We began with a 125-residue nanobody modelled against dihydrofolate reductase from Entomoplasmatales, with its CDR3 loop supplying most of the interface. Every structure and binding effect described here was computed, and none was measured.

The target sequence: MIKMIWAQTSDSVIGKDNALPWSIKEEMQHFRSTTLNQNVLMGGKTFESMNYKGLPNRVNYVLTRDPNKYNAYASENLIFVTDKKSIIGQFKNNQNKDIYIIGGSQVYDLFFDDCDEIIRTIIKGQFEGNVYIKNFNYNNFDKINIVEKEHFYVEYMSRRK

The starting nanobody: AVQLQASGGGFVQPGGSLRLSCAASGFTFSRYAMGWFRQAPGKEREFVSAITWTGSITYYADSVKGRFTISRDNSKNTVYLQMNSLRAEDTATYYCAAGGGFRYYYMEEEGYEYWGQGTQVTVSS

A model of the two together, with the target as the first chain:
């Protein structure tokens, strides 16, 4: 299945530069525990901001228009792809495999219409940022679970049909 | 070879201050996020502070927020931890670490691939 995971403020802030404007350890640990030992997908800018490294203990997919730029980094756990069609073909019709879209904002935009599930964290409080999640239309999703925490809550959403 | 050399630890009374330094070599320091972690005897290592590779954003554990300040000088390949208003519970070995800088991993050991040997901080009356 294709899944999307992010954390945002109520006013749609998801980041400041290459970092989170909030410092909430339990929320960062939620991301880790959810994606650990999974397939993840990131954009080229996110990959570069990570100093050309993938997340440990995951299979990392990097969406890039120019994979030749990164040939020296490729490995069995760091895979470069040029379009979403290869991801859709591998994961949307495969009940035994999940991939988590982990950003940036342009990659969320690209995959929203193709994703099966969304795991969205809403941060309590006000935080200034300069990276935003698009105001998506969630009308085709059901909220199947909400997990309340002291400083945030997590919405689990599944696309109907 | 990659080296992270932490220094500036010592013995200090409660309410006192110390400044830790961590000198880096063997990698492009200006492309790495830097973090500080600490471990008291018989306890797990815990996050203290982190700074992005540009220095634009800092993170702090709740237990040190307002008392500790992380900074970096990319021209000297050095990260600093200014520790003010020290308490007995701040007693630990302090480790500096360098990592790739993913936004969800600044506060997690898994986000850091290079580690220093540590410097001891002891806060006692």
């Amino acid at each position: 299945m294709i899944k999307m995971i992010w954390a945002q403020t109520s006013d749609s802030v998801i980041g400041k530069d290459n970092a989170l404007p909030w410092s909430i350890k339990e929320e960062m640990q939620h991301f880790r525990s959810t994606t650990l030992n999974q397939n993840v997908l990131m954009g080229g800018k996110t990959f570069e901001s990570m100093n050309y490294k993938g997340l440990p203990n995951r299979v990392n997919y990097v969406l890039t228009r120019d994979p030749n730029k990164y040939n020296a980094y490729a490995s069995e756990n760091l895979i470069f792809v040029t379009d979403k069609k290869s991801i859709i073909g591998q994961f949307k019709n495969n009940q035994n495999k999940d991939i988590y879209i982990i950003g940036g904002s342009q990659v969320y935009d690209l995959f929203f219409d193709d994703c099966d599930e969304i795991i969205r964290t809403i941060i309590k409080g006000q935080f200034e940022g300069n990276v935003y999640i698009k105001n998506f239309n969630y009308n085709n999703f059901d909220k199947i679970n909400i997990v309340e925490k002291e400083h945030f809550y997590v919405e689990y959403m599944s696309r109907r049909k | 070879a990659v080296q992270l050399q932490a220094s500036g630890g010592g013995f200090v009374q409660p309410g006192g201050s110390l400044r830790l330094s961590c000198a880096a070599s063997g990698f492009t320091f200006s492309r790495y996020a830097m973090g500080w972690f600490r471990q008291a005897p018989g306890k797990e290592r815990e996050f203290v502070s982190a700074i992005t590779w540009t220095g634009s954003i800092t993170y702090y554990a709740d237990s040190v927020k307002g008392r500790f300040t992380i900074s970096r000088d990319n021209s000297k390949n050095t990260v600093y931890l200014q520790m003010n208003s020290l308490r007995a519970e701040d007693t630990a070995t302090y480790y500096c670490a360098a990592g790739g800088g993913f936004r969800y991993y600044y506060m997690e050991e898994e986000g850091y691939e290079y580690w220093g040997q540590g410097t001891q901080v002891t806060v006692s009356s």

Numbering ran sequentially along each chain, without an antibody scheme. In CDR3, the aromatic F102, Y104 and Y105 lay against a hydrophobic patch that included the target's L20, M28, F31, M50 and L55. The binder's E110 paired with target R32 and R58, and its E113 with target K53. CDR2 rested on the target loop around A19, while CDR1 reached target N51. Each step made swaps in the baseline, the best design up to that point, and was compared with it.

The first step, Y59I+R103Y, was predicted to weaken binding. The binder's Y59 and R103 had hydrogen-bonded to the target backbone at L20 and I102, respectively. Isoleucine could not supply the first bond, a plausible cost, but the variant could not be placed reliably, and the starting design stayed.

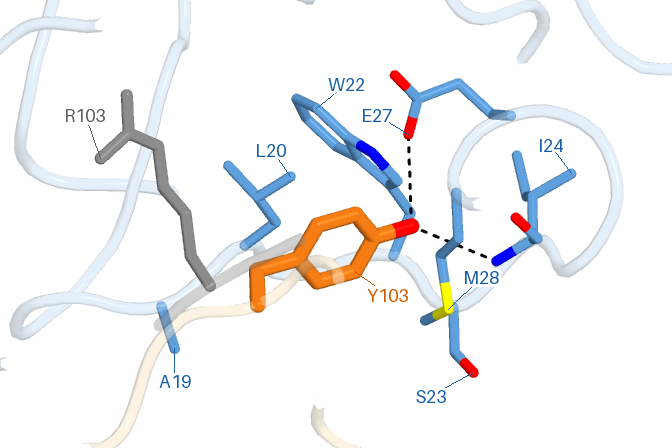
R103Y near target A19, L20 and M28, with the old side chain gray, the new one orange and target residues blue. Throughout, dashed lines are the polar contacts of just the one model drawn; the text goes by what most predictions agree on, which may be fewer bonds.

With Y105N+E108D+E110N, predicted binding was sharply reduced. Y105 had lain against target F31, R32 and L55 and hydrogen-bonded to R58, while E108 had only grazed the target. The variant's position was uncertain, but removing both a ring and the charge behind E110's salt bridges probably undermined this side of the interface.

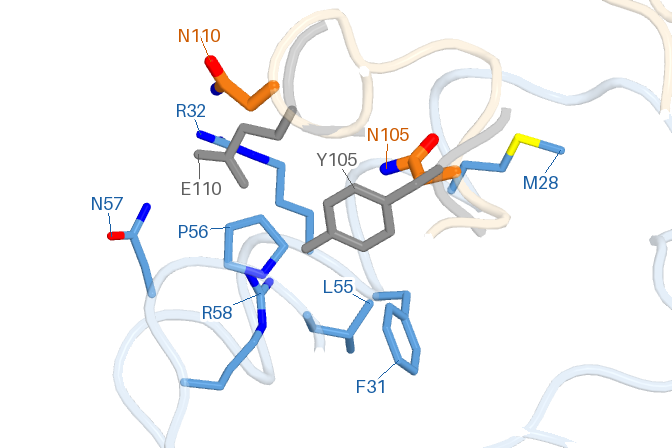
Y105N and E110N, laid onto the earlier design's pose, near target F31, R32, L55 and R58.

I57V alone was predicted to be neutral and was not kept. Although a carbon smaller, valine at this CDR2 position still met target K16 and A19, which may explain the tolerance. Elsewhere, the binder's M107 lost touch with target K25.

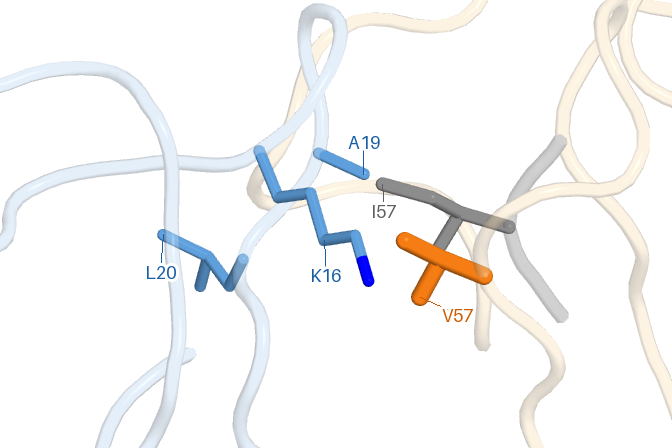
I57V beside target K16, A19 and L20.

F102L+R103K+E110R came out far behind in the prediction. F102 had nestled among target F31, T46, M50, L55 and I102, and leucine offered less surface. Arginine at 110 also put a positive charge where glutamate had paired with target arginines. Repulsion seemed plausible, though no dependable structure emerged to confirm it.

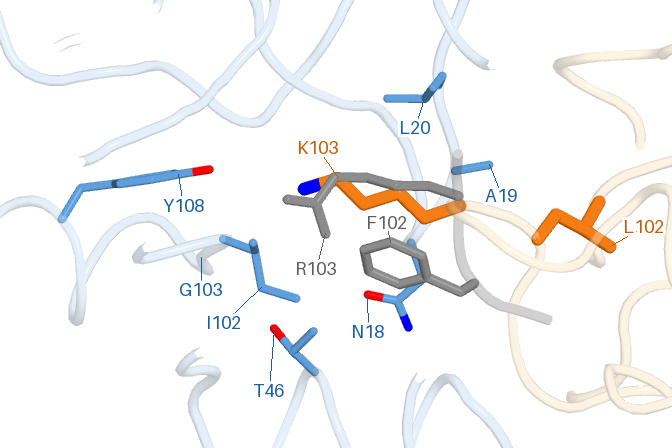
R103K and F102L near target A19, L20, T46 and I102.

Next, I57V+R103K was predicted to strengthen binding and became the baseline. V57 stayed against target K16 and A19, and K103 against A19 and L20. Since I57V alone had been neutral, lysine appeared to matter, at least alongside valine. The contacts did not explain why: the arginine's bond to target I102 disappeared, as did E110's salt bridge to target R58.

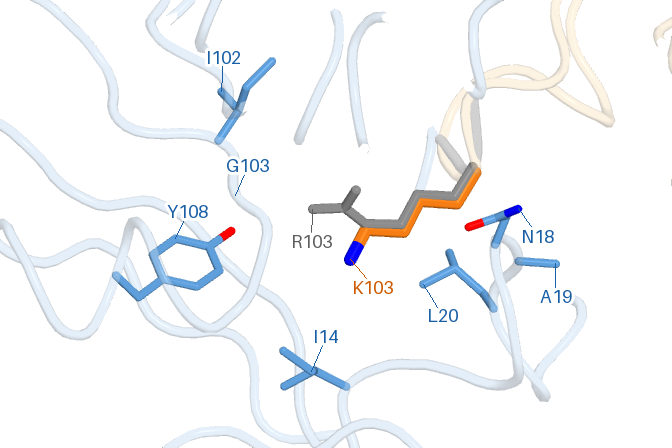
R103K among target N18, A19, L20 and I102.

V57I+K103P was predicted to be deleterious and was dropped. Both positions kept their target neighbors, but hydrogen bonds shifted elsewhere, with the binder's Y104 leaving the backbone of target A7 for E27 and R32. Proline restricts the backbone and may have reshaped CDR3, although its effect was not separated from the isoleucine's.

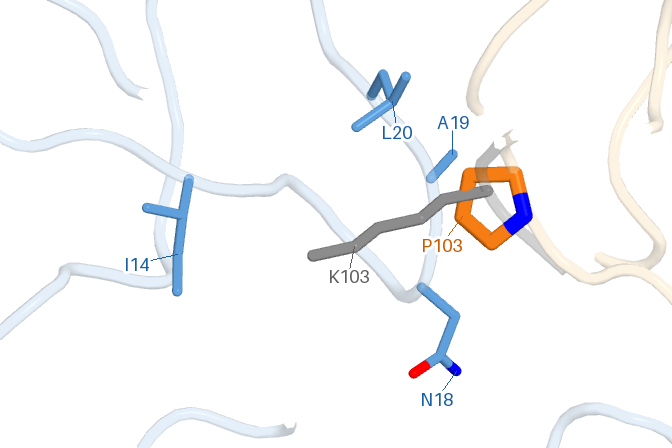
K103P near target I14, N18, A19 and L20.

Predicted binding fell steeply with K103M+Y105G. Methionine removed the charge from the side chain beside target A19 and L20. Glycine removed the ring that had met target R32 and L55, along with the hydroxyl bonded to R58. An emptier, floppier CDR3 was a reasonable explanation, but the complex was too uncertain to inspect.

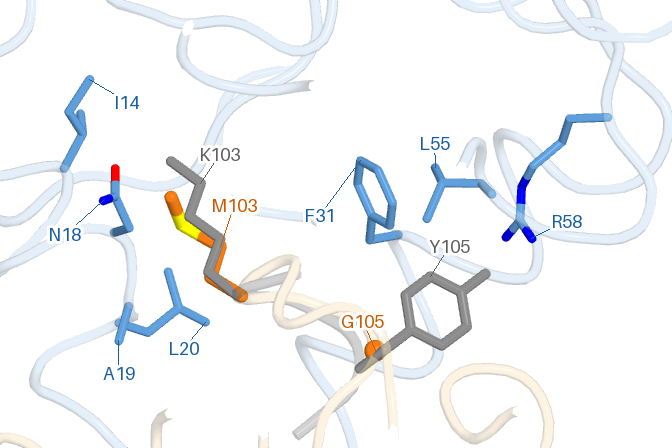
K103M and Y105G with target A19, L20, F31, L55 and R58.

R31E+S56M+M107I came out behind in the prediction. In CDR1, E31 lost the arginine's faint contact with target N51. In CDR2, M56 leaned on target K16 but gave up serine's hydrogen bond to D17, which the binder's T54 took over. In CDR3, I107 kept target M28 but no longer reached S23 or K25, perhaps because isoleucine is shorter and branched. Any of these could have contributed.

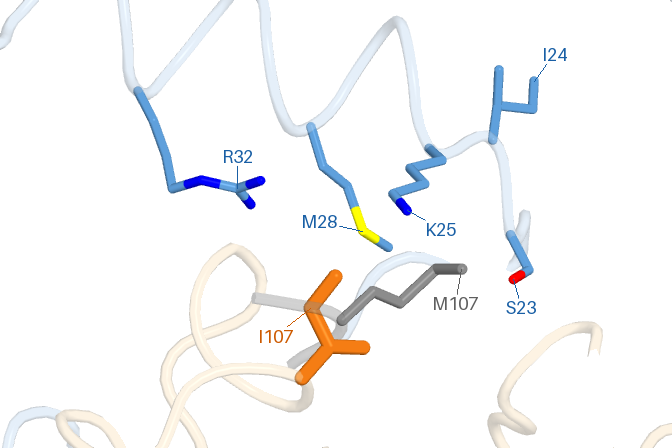
M107I beside target S23, K25 and M28.

S56A+Y59R+Y106F was predicted to weaken binding greatly. Each swap removed a hydroxyl, and S56 and Y59 had hydrogen-bonded to target D17 and the L20 backbone, whereas Y106 had simply rested on target A19. Disrupting CDR2's hold on this loop was a likely cause, though the new contacts could not be assigned.

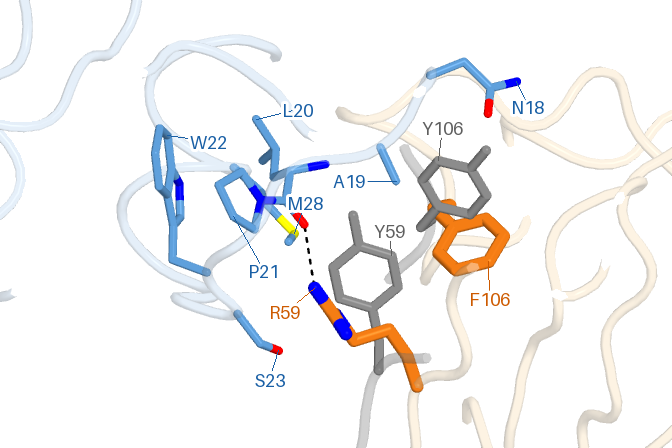
Y59R and Y106F near target A19, L20, S23 and M28.

For Y104D+Y105N, the predicted effect was strongly deleterious. The two tyrosines had covered target L20, M28, F31 and L55 and bonded to the A7 backbone and R58. No convincing arrangement was found for the variant. Small polar side chains, one of them charged, presumably suited that greasy surface poorly.

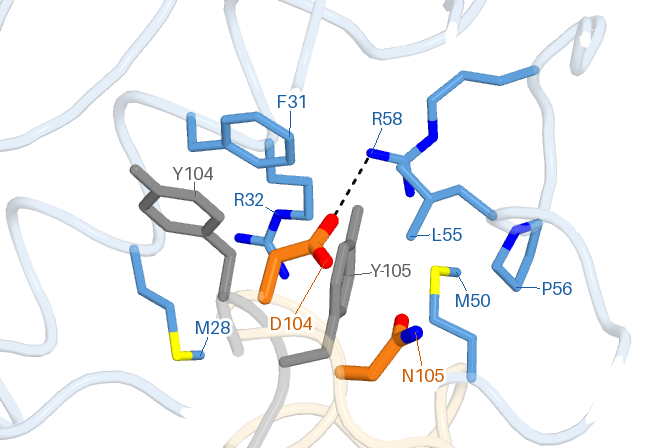
Y104D and Y105N facing target M28, F31, R32, L55 and R58.

W53S+G100S improved predicted binding, and both swaps were carried forward. In CDR2, the bulky W53 had only brushed target N18, and serine made no lasting contact. In CDR3, S100 settled against target M50 and bonded through its backbone to N51, where glycine had hardly engaged. Target N51 also exchanged its bond to the binder's Y32 for one to the R31 backbone. The closer fit at 100 may have helped, but neither swap was tested alone.

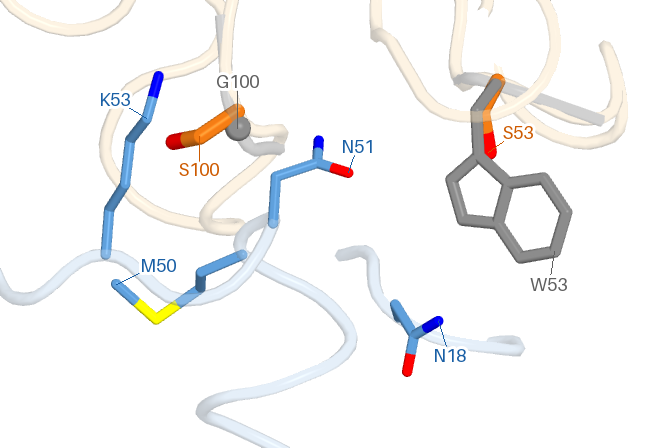
G100S and W53S with target N18, M50, N51 and K53.

Y106I came out ahead in the prediction and joined the baseline. This CDR3 side chain switched partners, from A19 in the target's loop to M28 in a helix. A branched hydrocarbon is a natural neighbor for methionine, and that match apparently outweighed small losses, including S100's backbone bond to target N51.

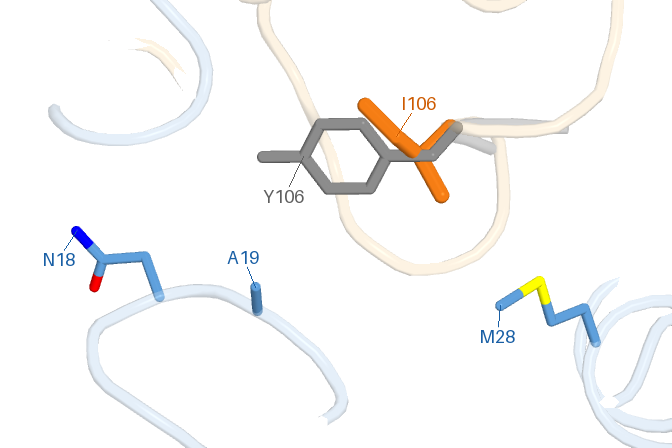
Y106I with target N18, A19 and M28.

Y32Q+F102N+Y104W was predicted to be beneficial, giving a new baseline. Position 32 barely reached target N51 before or after. N102 kept target M50 but released F31 and L55, while W104 left L20 and M28 to span F31, M50, L55 and I102. The larger ring thus seemed to take over the phenylalanine's job, although the gain could be credited only to the three swaps together.

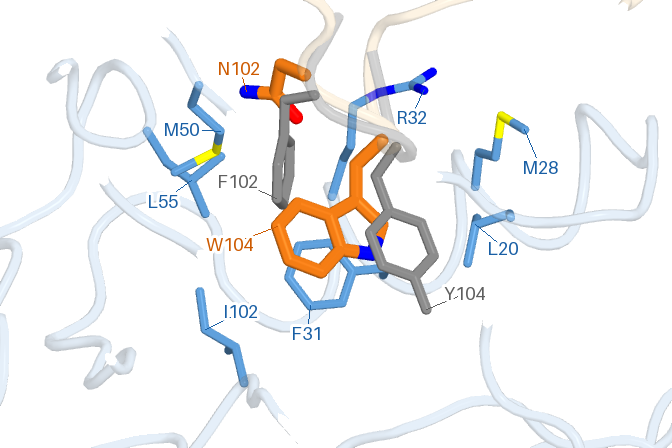
Y104W and F102N among target F31, M50, L55 and I102.

With Q32L+T52R+V57I, predicted binding was greatly reduced. L32 remained at the fringe, by target N51. In CDR2, R52 met target A19 more closely than threonine had and bonded to the N18 backbone, but I57 lost target K16. The binder's R31, S56 and Y59 all lost hydrogen bonds as well, suggesting that the added bulk had disturbed the surrounding fit.

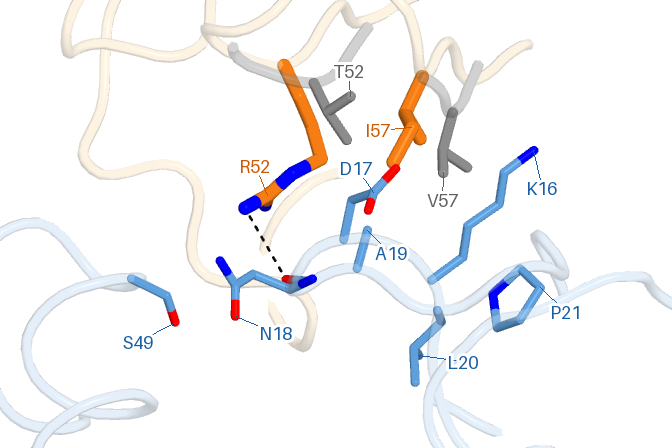
V57I and T52R along target K16, D17, N18, A19 and L20.

V57I by itself was predicted to weaken binding, so valine stayed. Isoleucine still touched target K16 and A19, but the binder's S56 lost its bond to target D17, and M107 slipped from target S23. These two side chains had been about equivalent in the starting design, so the cost of the extra carbon seemed to depend on its surroundings.

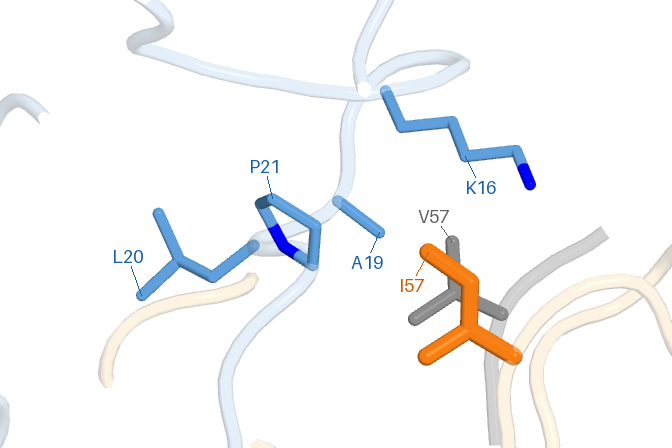
V57I next to target K16, A19, L20 and P21.

The best design overall carried Y32Q+W53S+I57V+G100S+F102N+R103K+Y104W+Y106I. Its predicted binding was far better than the starting design's, and its interface was modelled with confidence.

Its sequence: AVQLQASGGGFVQPGGSLRLSCAASGFTFSRQAMGWFRQAPGKEREFVSAITSTGSVTYYADSVKGRFTISRDNSKNTVYLQMNSLRAEDTATYYCAAGSGNKWYIMEEEGYEYWGQGTQVTVSS

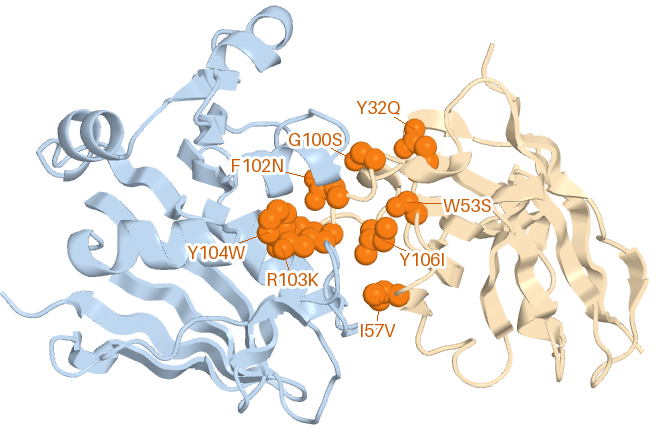
The whole final complex, with the target pale blue, the binder pale orange and side chains that differ from the start as orange spheres.

So what did this target want from a binder? The predictions favored a hydrophobic CDR3 core: tryptophan at 104 against target F31, M50, L55 and I102, tyrosine at 105 reaching target R58, and isoleucine at 106 and methionine at 107 on target M28. With that tryptophan present, 102 could be small and polar. They also favored lysine at 103 beside target A19 and L20.

Around that core, the preferred design held the target's K16 to S23 loop with a compact valine at 57 and hydrogen bonds from S56 and Y59. The binder's S100 and R31 backbone met target N51. Acidic side chains matched the basic rim, with E108 pairing with target K25 and R32, and E113 with target K53.

The predictions disfavored combinations that stripped the rings from 104 or 105, replaced S56 or Y59, removed or reversed the charge at 110, put proline at 103, or added arginine at 52. Those warnings all came from grouped swaps. The one isolated penalty was for isoleucine at 57 in the refined design, where the predictions preferred valine.